# Editing a nanobody against a Verrucomicrobiota reductase domain

The target was a reductase C-terminal domain-containing protein from Verrucomicrobiota.

Target sequence: MPYFWTEMFDLRLEFVGDFSLRPTRVALQGTYARKKFVARYYQGDRLRALLLSQAAPREVEAAKAELRTALGK

Starting nanobody, numbered sequentially along the chain: QVQLVESGGGLVQAGGSLRLSCAASGRTSSIFEVGWFRQAQGKEREFVATIILRLDFTYYTNSVKGRFTISRDDATNTVYLQMNSLKPEDTAIYYCAARPPSGGSRAYLTSSWDYWGQGTQVTVSS

Co-folded model of the target and the binder:
């Protein structure tokens, strides 16, 4: 499971999954303006990656689990 | 394996505008993020702004928020920095930088970036 993070002063972003391709659909939970969000990136109907902003550790682990299920381990 | 070339620098009066370009070539599909840094004479290179390419997510240092806008053109592998309401304090050599995904890093650190352009001078006169 690819995972990395970046810190931008007042913002912590966590990236789970494959960001090598431009997504065909993005589903946003929250808003970018409020800095707290989860963005889900799809190729067709297949979940490929999540971007989490200001996430708690539980939320990151849930995102990893969600992605593992979608990839059909 | 990635080459970056900045252009668009120059001399402008305070309150004016410039648009910088960062053209990427080589193995550009590996690039995850492009950032702009600047270095004023006698100072260390400092973070200005970044874009996460496939997400169109942008982030700006506080001193440029509302004045600078970063954007991209996928067809030409080019990232832009639109600089408005320029101040003498914005005078610097501007560098673009690029990086692939990594195992954790701070985007504001120069050591987090793999590829660098040679820089373009921006001079803002009062």
């Amino acid at each position: 499971m690819p995972y990395f993070w970046t810190e931008m002063f007042d913002l912590r972003l966590e990236f789970v999954g494959d960001f090598s391709l431009r997504p065909t659909r993005v589903a946003l939970q929250g808003t970018y303006a409020r800095k707290k969000f989860v963005a889900r990136y799809y190729q067709g109907d297949r979940l490929r990656a999540l971007l989490l902003s200001q996430a708690a550790p539980r939320e990151v682990e849930a995102a990893k689990a969600e992605l593992r299920t979608a990839l059909g381990k | 394996q990635v080459q970056l070339v900045e252009s668009g620098g120059g001399l402008v009066q305070a309150g004016g505008s410039l648009r910088l370009s960062c053209a990427a070539s080589g193995r550009t599909s590996s690039i995850f993020e492009v950032g702009w840094f600047r270095q004023a004479q006698g100072k260390e290179r400092e973070f200005v702004a970044t874009i996460i390419l496939r997400l169109d997510f942008t982030y700006y240092t506080n001193s440029v928020k509302g004045r600078f806008t970063i954007s991209r053109d996928d067809a030409t592998n080019t990232v832009y920095l639109q600089m408005n309401s320029l101040k003498p304090e914005d005078t610097a050599i501007y560098y673009c930088a690029a990086r692939p995904p990594s195992g954790g890093s701070r985007a504001y650190l120069t050591s987090s970036w793999d590829y660098w352009g040679q820089g373009t001078q921006v001079t803002v006169s009062s």

Every structure and binding effect here was computed, not measured.

1. In simulations of the complex, the F32Y+Y108G candidate was predicted to bind less favorably than the starting design. The binder's Phe32, in CDR1, had nestled against target Phe4, Phe15 and Phe19, while Tyr108 in CDR3 met target Phe9. The candidate could not be placed reliably, and neither edit could be singled out.

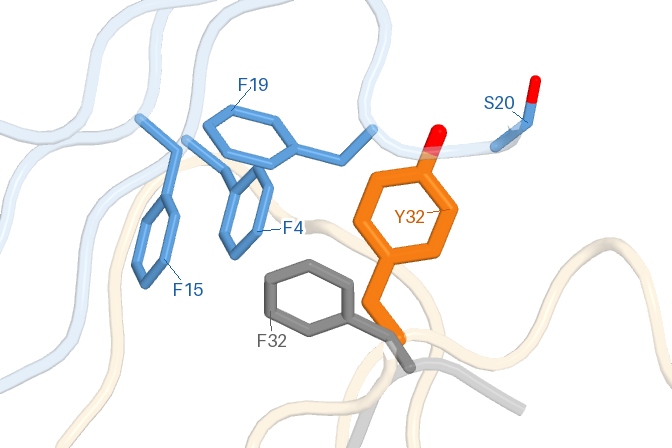
F32Y beside target Phe4, Phe15, Phe19 and Ser20, with the old side chain gray, the new one orange and the target's residues blue. Each close-up shows one of several predicted models, with close polar atoms joined by dashes; some don't hold up in repeat predictions, and the text doesn't count them.

2. With I52L+P101F, the binder was predicted to grip about the same. In CDR2, Leu52 kept target Phe15 but lost Met8. In CDR3, Phe101 reached beyond target Phe4 to Phe15 and Phe19. Gain and loss may have cancelled, and the starting design remained the current lead.

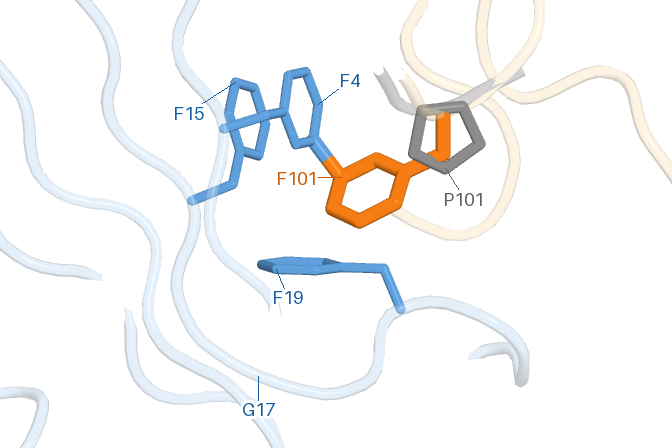
P101F with target Phe4, Phe15, Gly17 and Phe19.

3. Modelled binding by the R54N candidate surpassed that of the current lead. Arg54 in CDR2 had touched target Ser20 and hydrogen-bonded to its backbone. Asn54 bonded to the backbones of both Phe19 and Ser20 and lay against Leu21 and Arg22, while binder Phe57 gained target Leu51. A short, neutral amide probably suited this loop better than a positive charge near Arg22. The edit was kept.

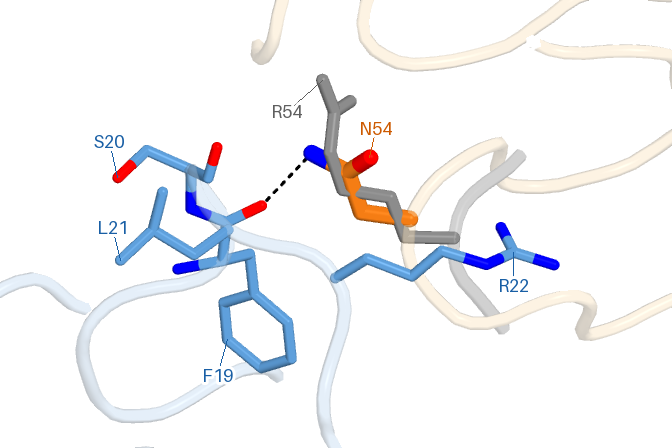
R54N with target Phe19, Ser20, Leu21 and Arg22.

4. According to the model's prediction, L53F+R106K+Y108L likely diminished binding. Position 53 in CDR2 went from grazing target Arg22 to having no lasting contact. In CDR3, Lys106 preserved the salt bridge to target Glu7, while Leu108 held Phe9 but lost Met8. Binder Phe57 also let go of target Leu51.

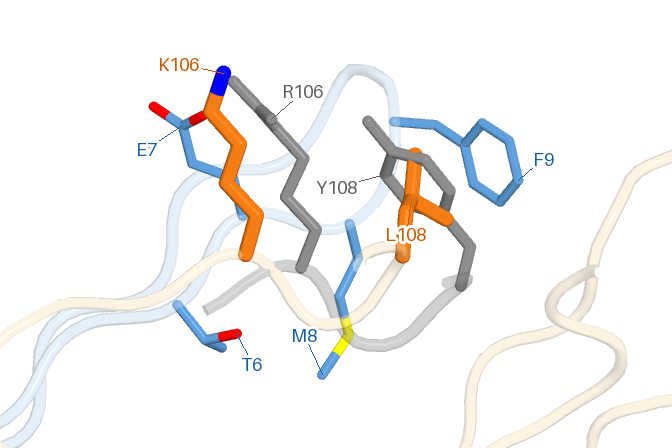
Y108L and R106K with target Thr6, Glu7, Met8 and Phe9.

5. Against the target, L53F alone was predicted to perform on par with the current lead. Leu53 had only skimmed target Arg22, and Phe53 only skimmed Phe19. The edit was dropped, but it suggested that the previous loss involved the CDR3 edits.

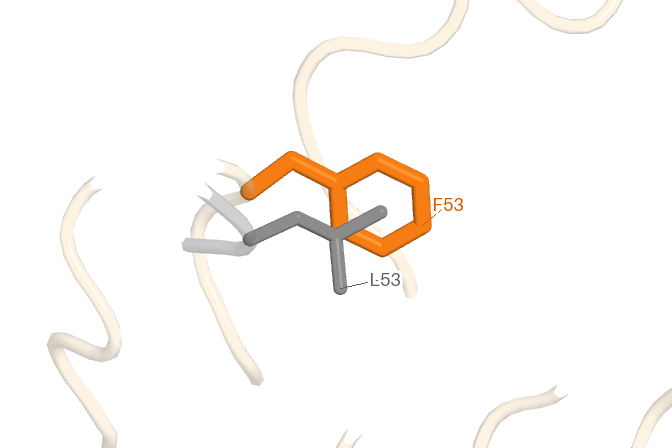
L53F, with no target residue near enough to be drawn.

6. For the L55D candidate, the computed interface bound far worse. Leu55 in CDR2 had sat among target Phe15, Phe19 and Tyr41, and with aspartate no dependable binding arrangement emerged. Burying a negative charge among those rings was probably too costly.

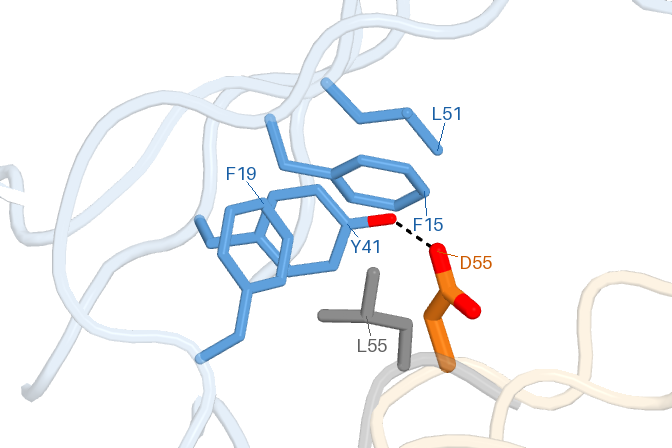
L55D with target Phe15, Phe19, Tyr41 and Leu51.

7. In simulations, D56G+F57L+P101L was predicted to bind far less favorably than the current lead. In CDR2, Asp56 had formed a salt bridge with target Arg22, and Phe57 had covered Leu13, Tyr32, Phe37 and Leu51. Binder Pro101 had rested on target Phe4. The new complex was too uncertain to read, though losing both a charge pair and a ring plausibly hurt.

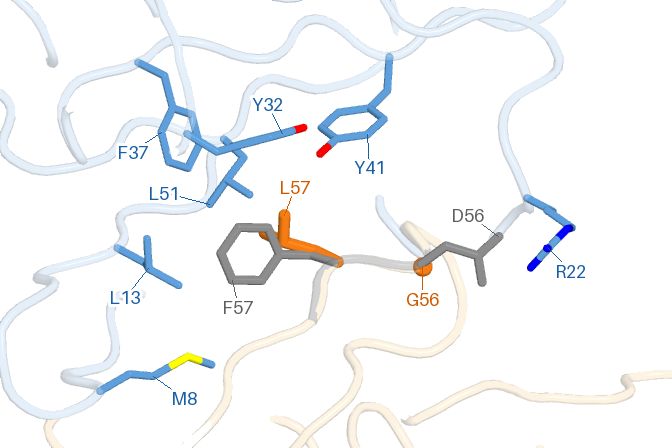
F57L and D56G laid onto the earlier design's pose, with target residues including Leu13, Arg22, Tyr32 and Phe37.

8. With G103Y, the modelled binder gripped the target about the same. Gly103 in CDR3 had hardly reached target Phe4 and Trp5, whereas tyrosine lay against both and Tyr3. The contacts did not explain why this brought no gain, and the edit was left behind.

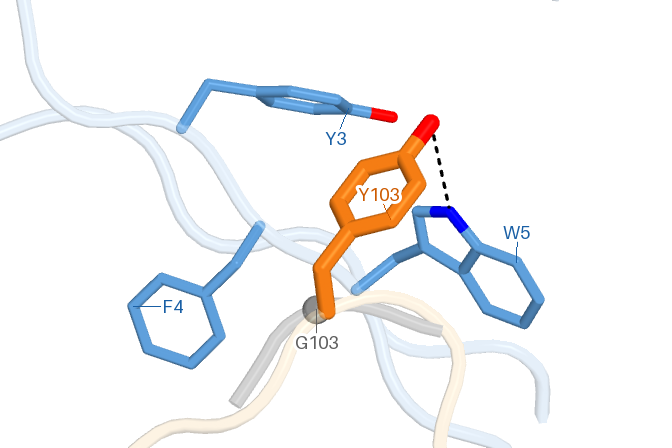
G103Y with target Tyr3, Phe4 and Trp5.

9. Predicted binding by E33V+S105L+Y108G surpassed that of the current lead. Glu33 in CDR1 had merely brushed target Met8, but Val33 met Phe4. In CDR3, Leu105 traded serine's side-chain hydrogen bond to target Thr6 for packing against Phe4 and Thr6, with backbone bonds to Trp5, Thr6 and Glu7. Binder Arg99 shifted from Thr6 to Phe4. Extra nonpolar cover on Phe4 may have outweighed Gly108's near-total retreat from target Met8 and Phe9. All three edits were carried forward.

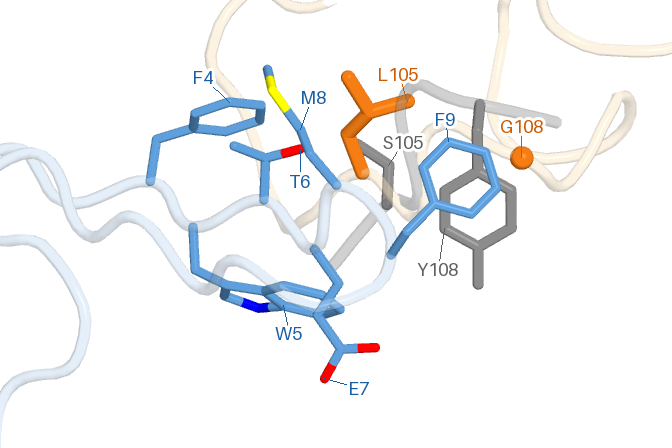
S105L and Y108G along target residues Phe4 through Phe9.

10. The model predicted that P101V+R106W likely weakened binding greatly. Val101 lost proline's contact with target Phe4. Arg106 had leaned on target Trp5 and paired with Glu7, but Trp106, with no charge to offer, rested on Thr6 instead. Binder Val33, Ile52 and Phe57 lost contacts too.

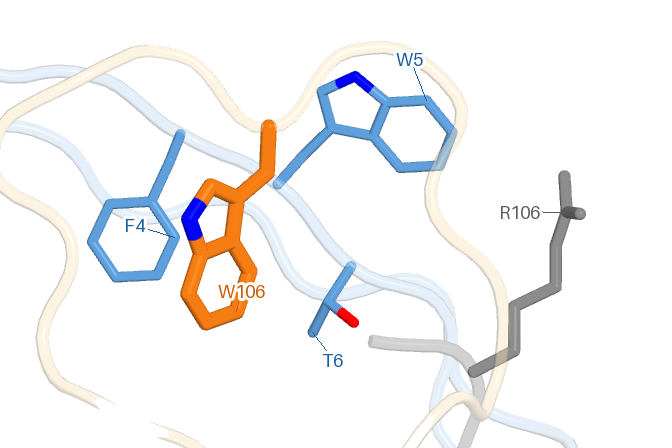
R106W with target Phe4, Trp5 and Thr6, the old binder laid onto the new pose.

11. The L55K+S102K candidate performed far worse than the current lead in the predictions. Position 102 in CDR3 grazed target Phe4 either way. Lys55, however, abandoned target Phe15, Phe19 and Tyr41, and neighbouring Asn54 lost much of its hold. Together with L55D, this suggested that the aromatic patch disfavored either charge.

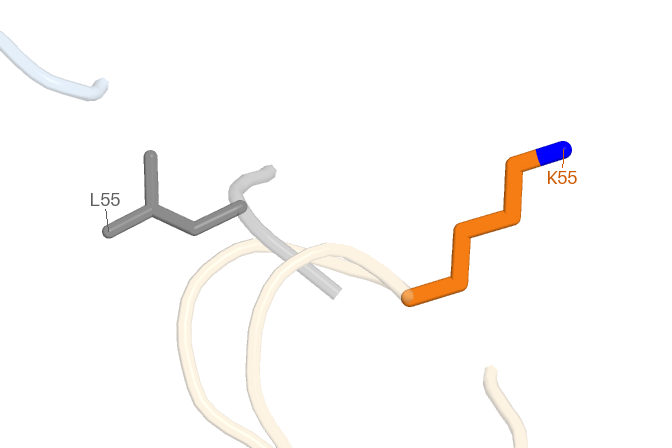
L55K, the old binder laid onto the new pose, with no target residue near enough to be drawn.

12. For G104A, the modelled interface bound far worse. Gly104 in CDR3 had lightly touched target Phe4 and Trp5. Alanine settled against Trp5, but binder Val33 and Arg99 came off Phe4, and Tyr59 lost its hydrogen bond to the target's Met8 backbone. Glycine may have allowed a loop shape that even a methyl group disturbed.

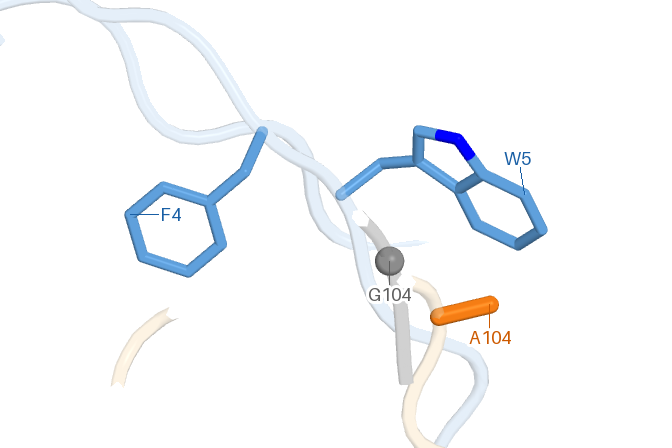
G104A with target Phe4 and Trp5.

13. In the simulated complex, R106S was computed to bind less favorably than the current lead. Serine gave up arginine's salt bridge to target Glu7 and its contact with Trp5, and binder Val33 and Arg99 again left target Phe4. This lone edit pointed to the value of a long, positive side chain here.

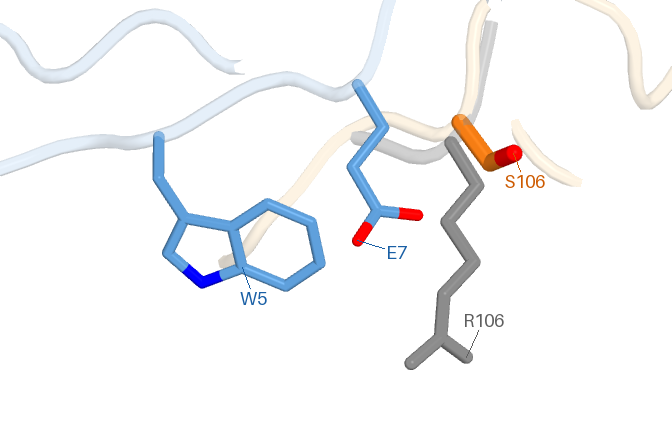
R106S with target Trp5 and Glu7.

14. With D56Q+F57Q+G104I, the binder was expected to grip the target worse. Gln56 lost the salt bridge to target Arg22, and Gln57 kept Tyr32 but not Leu11 or Leu13. The binder docked differently, with Ile104 against target Arg12 and Glu14 rather than near Phe4 and Trp5, so the effects were hard to separate.

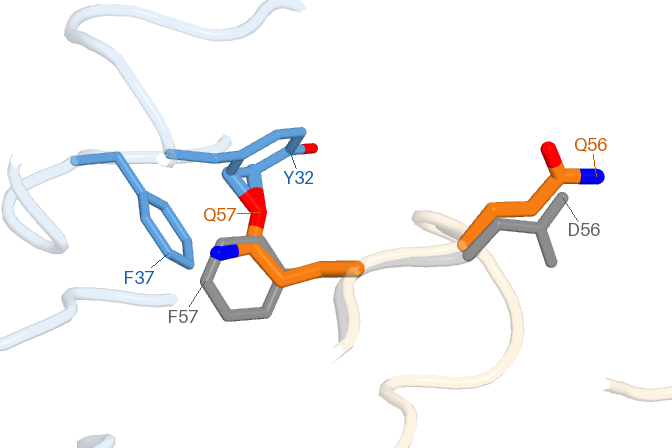
F57Q and D56Q with target Tyr32 and Phe37, the old binder laid onto the new pose.

15. Computed binding by R99K+T110V exceeded that of the current lead. In CDR3, Lys99 lay against target Phe4 as arginine had, and position 110 made no lasting contact before or after. Binder Val33 and Pro101 lost Phe4, and Tyr59 lost its bond to the target's Met8 backbone, so the contacts did not explain the gain. Both edits were kept.

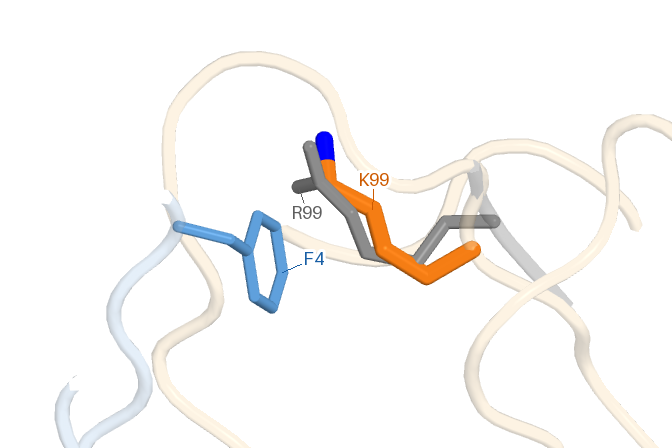
R99K with target Phe4.

16. By the model's prediction, T50K+I52T likely diminished binding sharply. Both CDR2 positions had touched target Met8, and both left it: Lys50 hydrogen-bonded to Thr6, and Thr52 retained only Phe15. The binder's framework Phe47 moved from target Phe9 to Met8, and Tyr59 lost its bond to Asp10. Added charge and polarity probably suited the greasy methionine poorly.

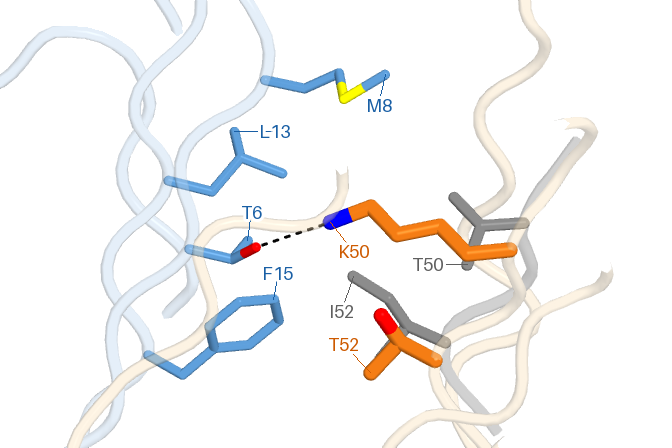
I52T and T50K with target Thr6, Met8, Leu13 and Phe15.

17. Against the target, Y59S+L105Y was predicted to perform far worse than the current lead. Tyr59 in CDR2 had spanned target Met8, Phe9 and Leu11 and hydrogen-bonded to Asp10, whereas serine scarcely reached Met8 and Phe9. Binder Tyr105 kept the backbone bonds but leaned on target Thr6 instead of Phe4. Either edit could have contributed.

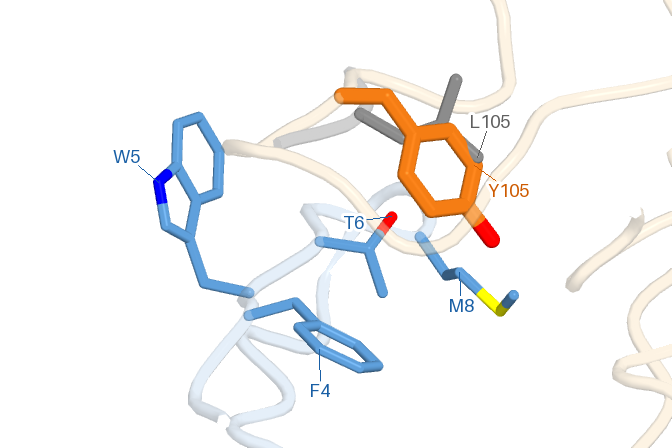
L105Y with target Phe4, Trp5, Thr6 and Met8.

18. For Y59D, the interface was computed to bind worse. Asp59 still touched target Met8 and Phe9 but lost Leu11 and the hydrogen bond to Asp10, although binder Val33 regained target Phe4. Aspartate probably lacked tyrosine's reach, and Asp10 may have repelled it.

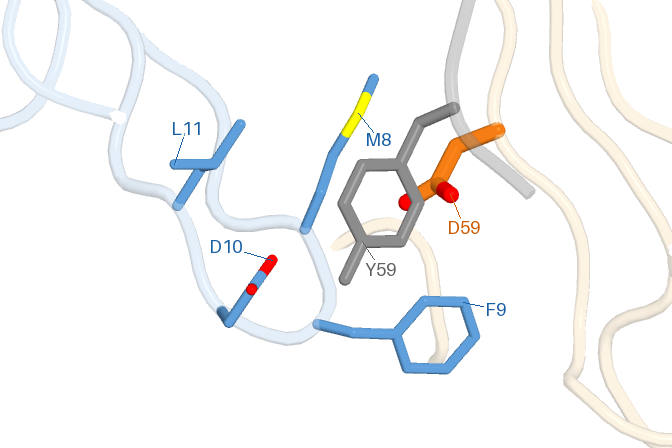
Y59D with target Met8, Phe9, Asp10 and Leu11.

The best design overall was candidate 15, carrying E33V+R54N+R99K+S105L+Y108G+T110V. It was predicted to bind far better than the start, with a confidently modelled interface.

Final sequence: QVQLVESGGGLVQAGGSLRLSCAASGRTSSIFVVGWFRQAQGKEREFVATIILNLDFTYYTNSVKGRFTISRDDATNTVYLQMNSLKPEDTAIYYCAAKPPSGGLRAGLVSSWDYWGQGTQVTVSS

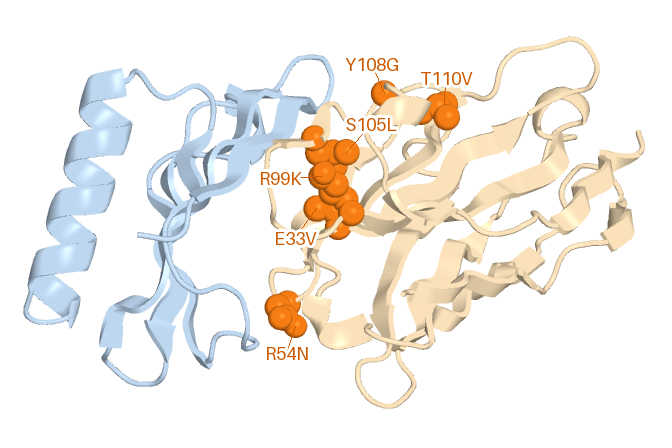
The final complex, with the target pale blue, the binder pale orange and side chains that differ from the start as orange spheres.

The predictions favored a binder that covered the target's nonpolar surface with nonpolar side chains. Binder Phe32 and Leu55 shared target Phe15 and Phe19, while Phe32, Leu105 and Lys99 met Phe4. Binder Thr50 and Ile52 covered target Met8, Phe47 met Phe9, and Phe57 lay against Leu13, Tyr32 and Phe37. Around these sat matched polar groups: a short amide at binder position 54 for the target's Phe19 and Ser20 backbone, acids at 56 and 74 for Arg22, tyrosine at 59 for Asp10 and its neighbours, and arginine at 106 for Glu7. The binder's backbone at 105 and 107 paired with the target strand from Trp5 to Glu7.

The predictions also favored keeping glycine at binder position 104 and avoiding a charge at 55 or short replacements at 59 and 106. Less certainly, because those edits came in combinations, they argued against making 50 and 52 more polar or removing the acid at 56 and the ring at 57.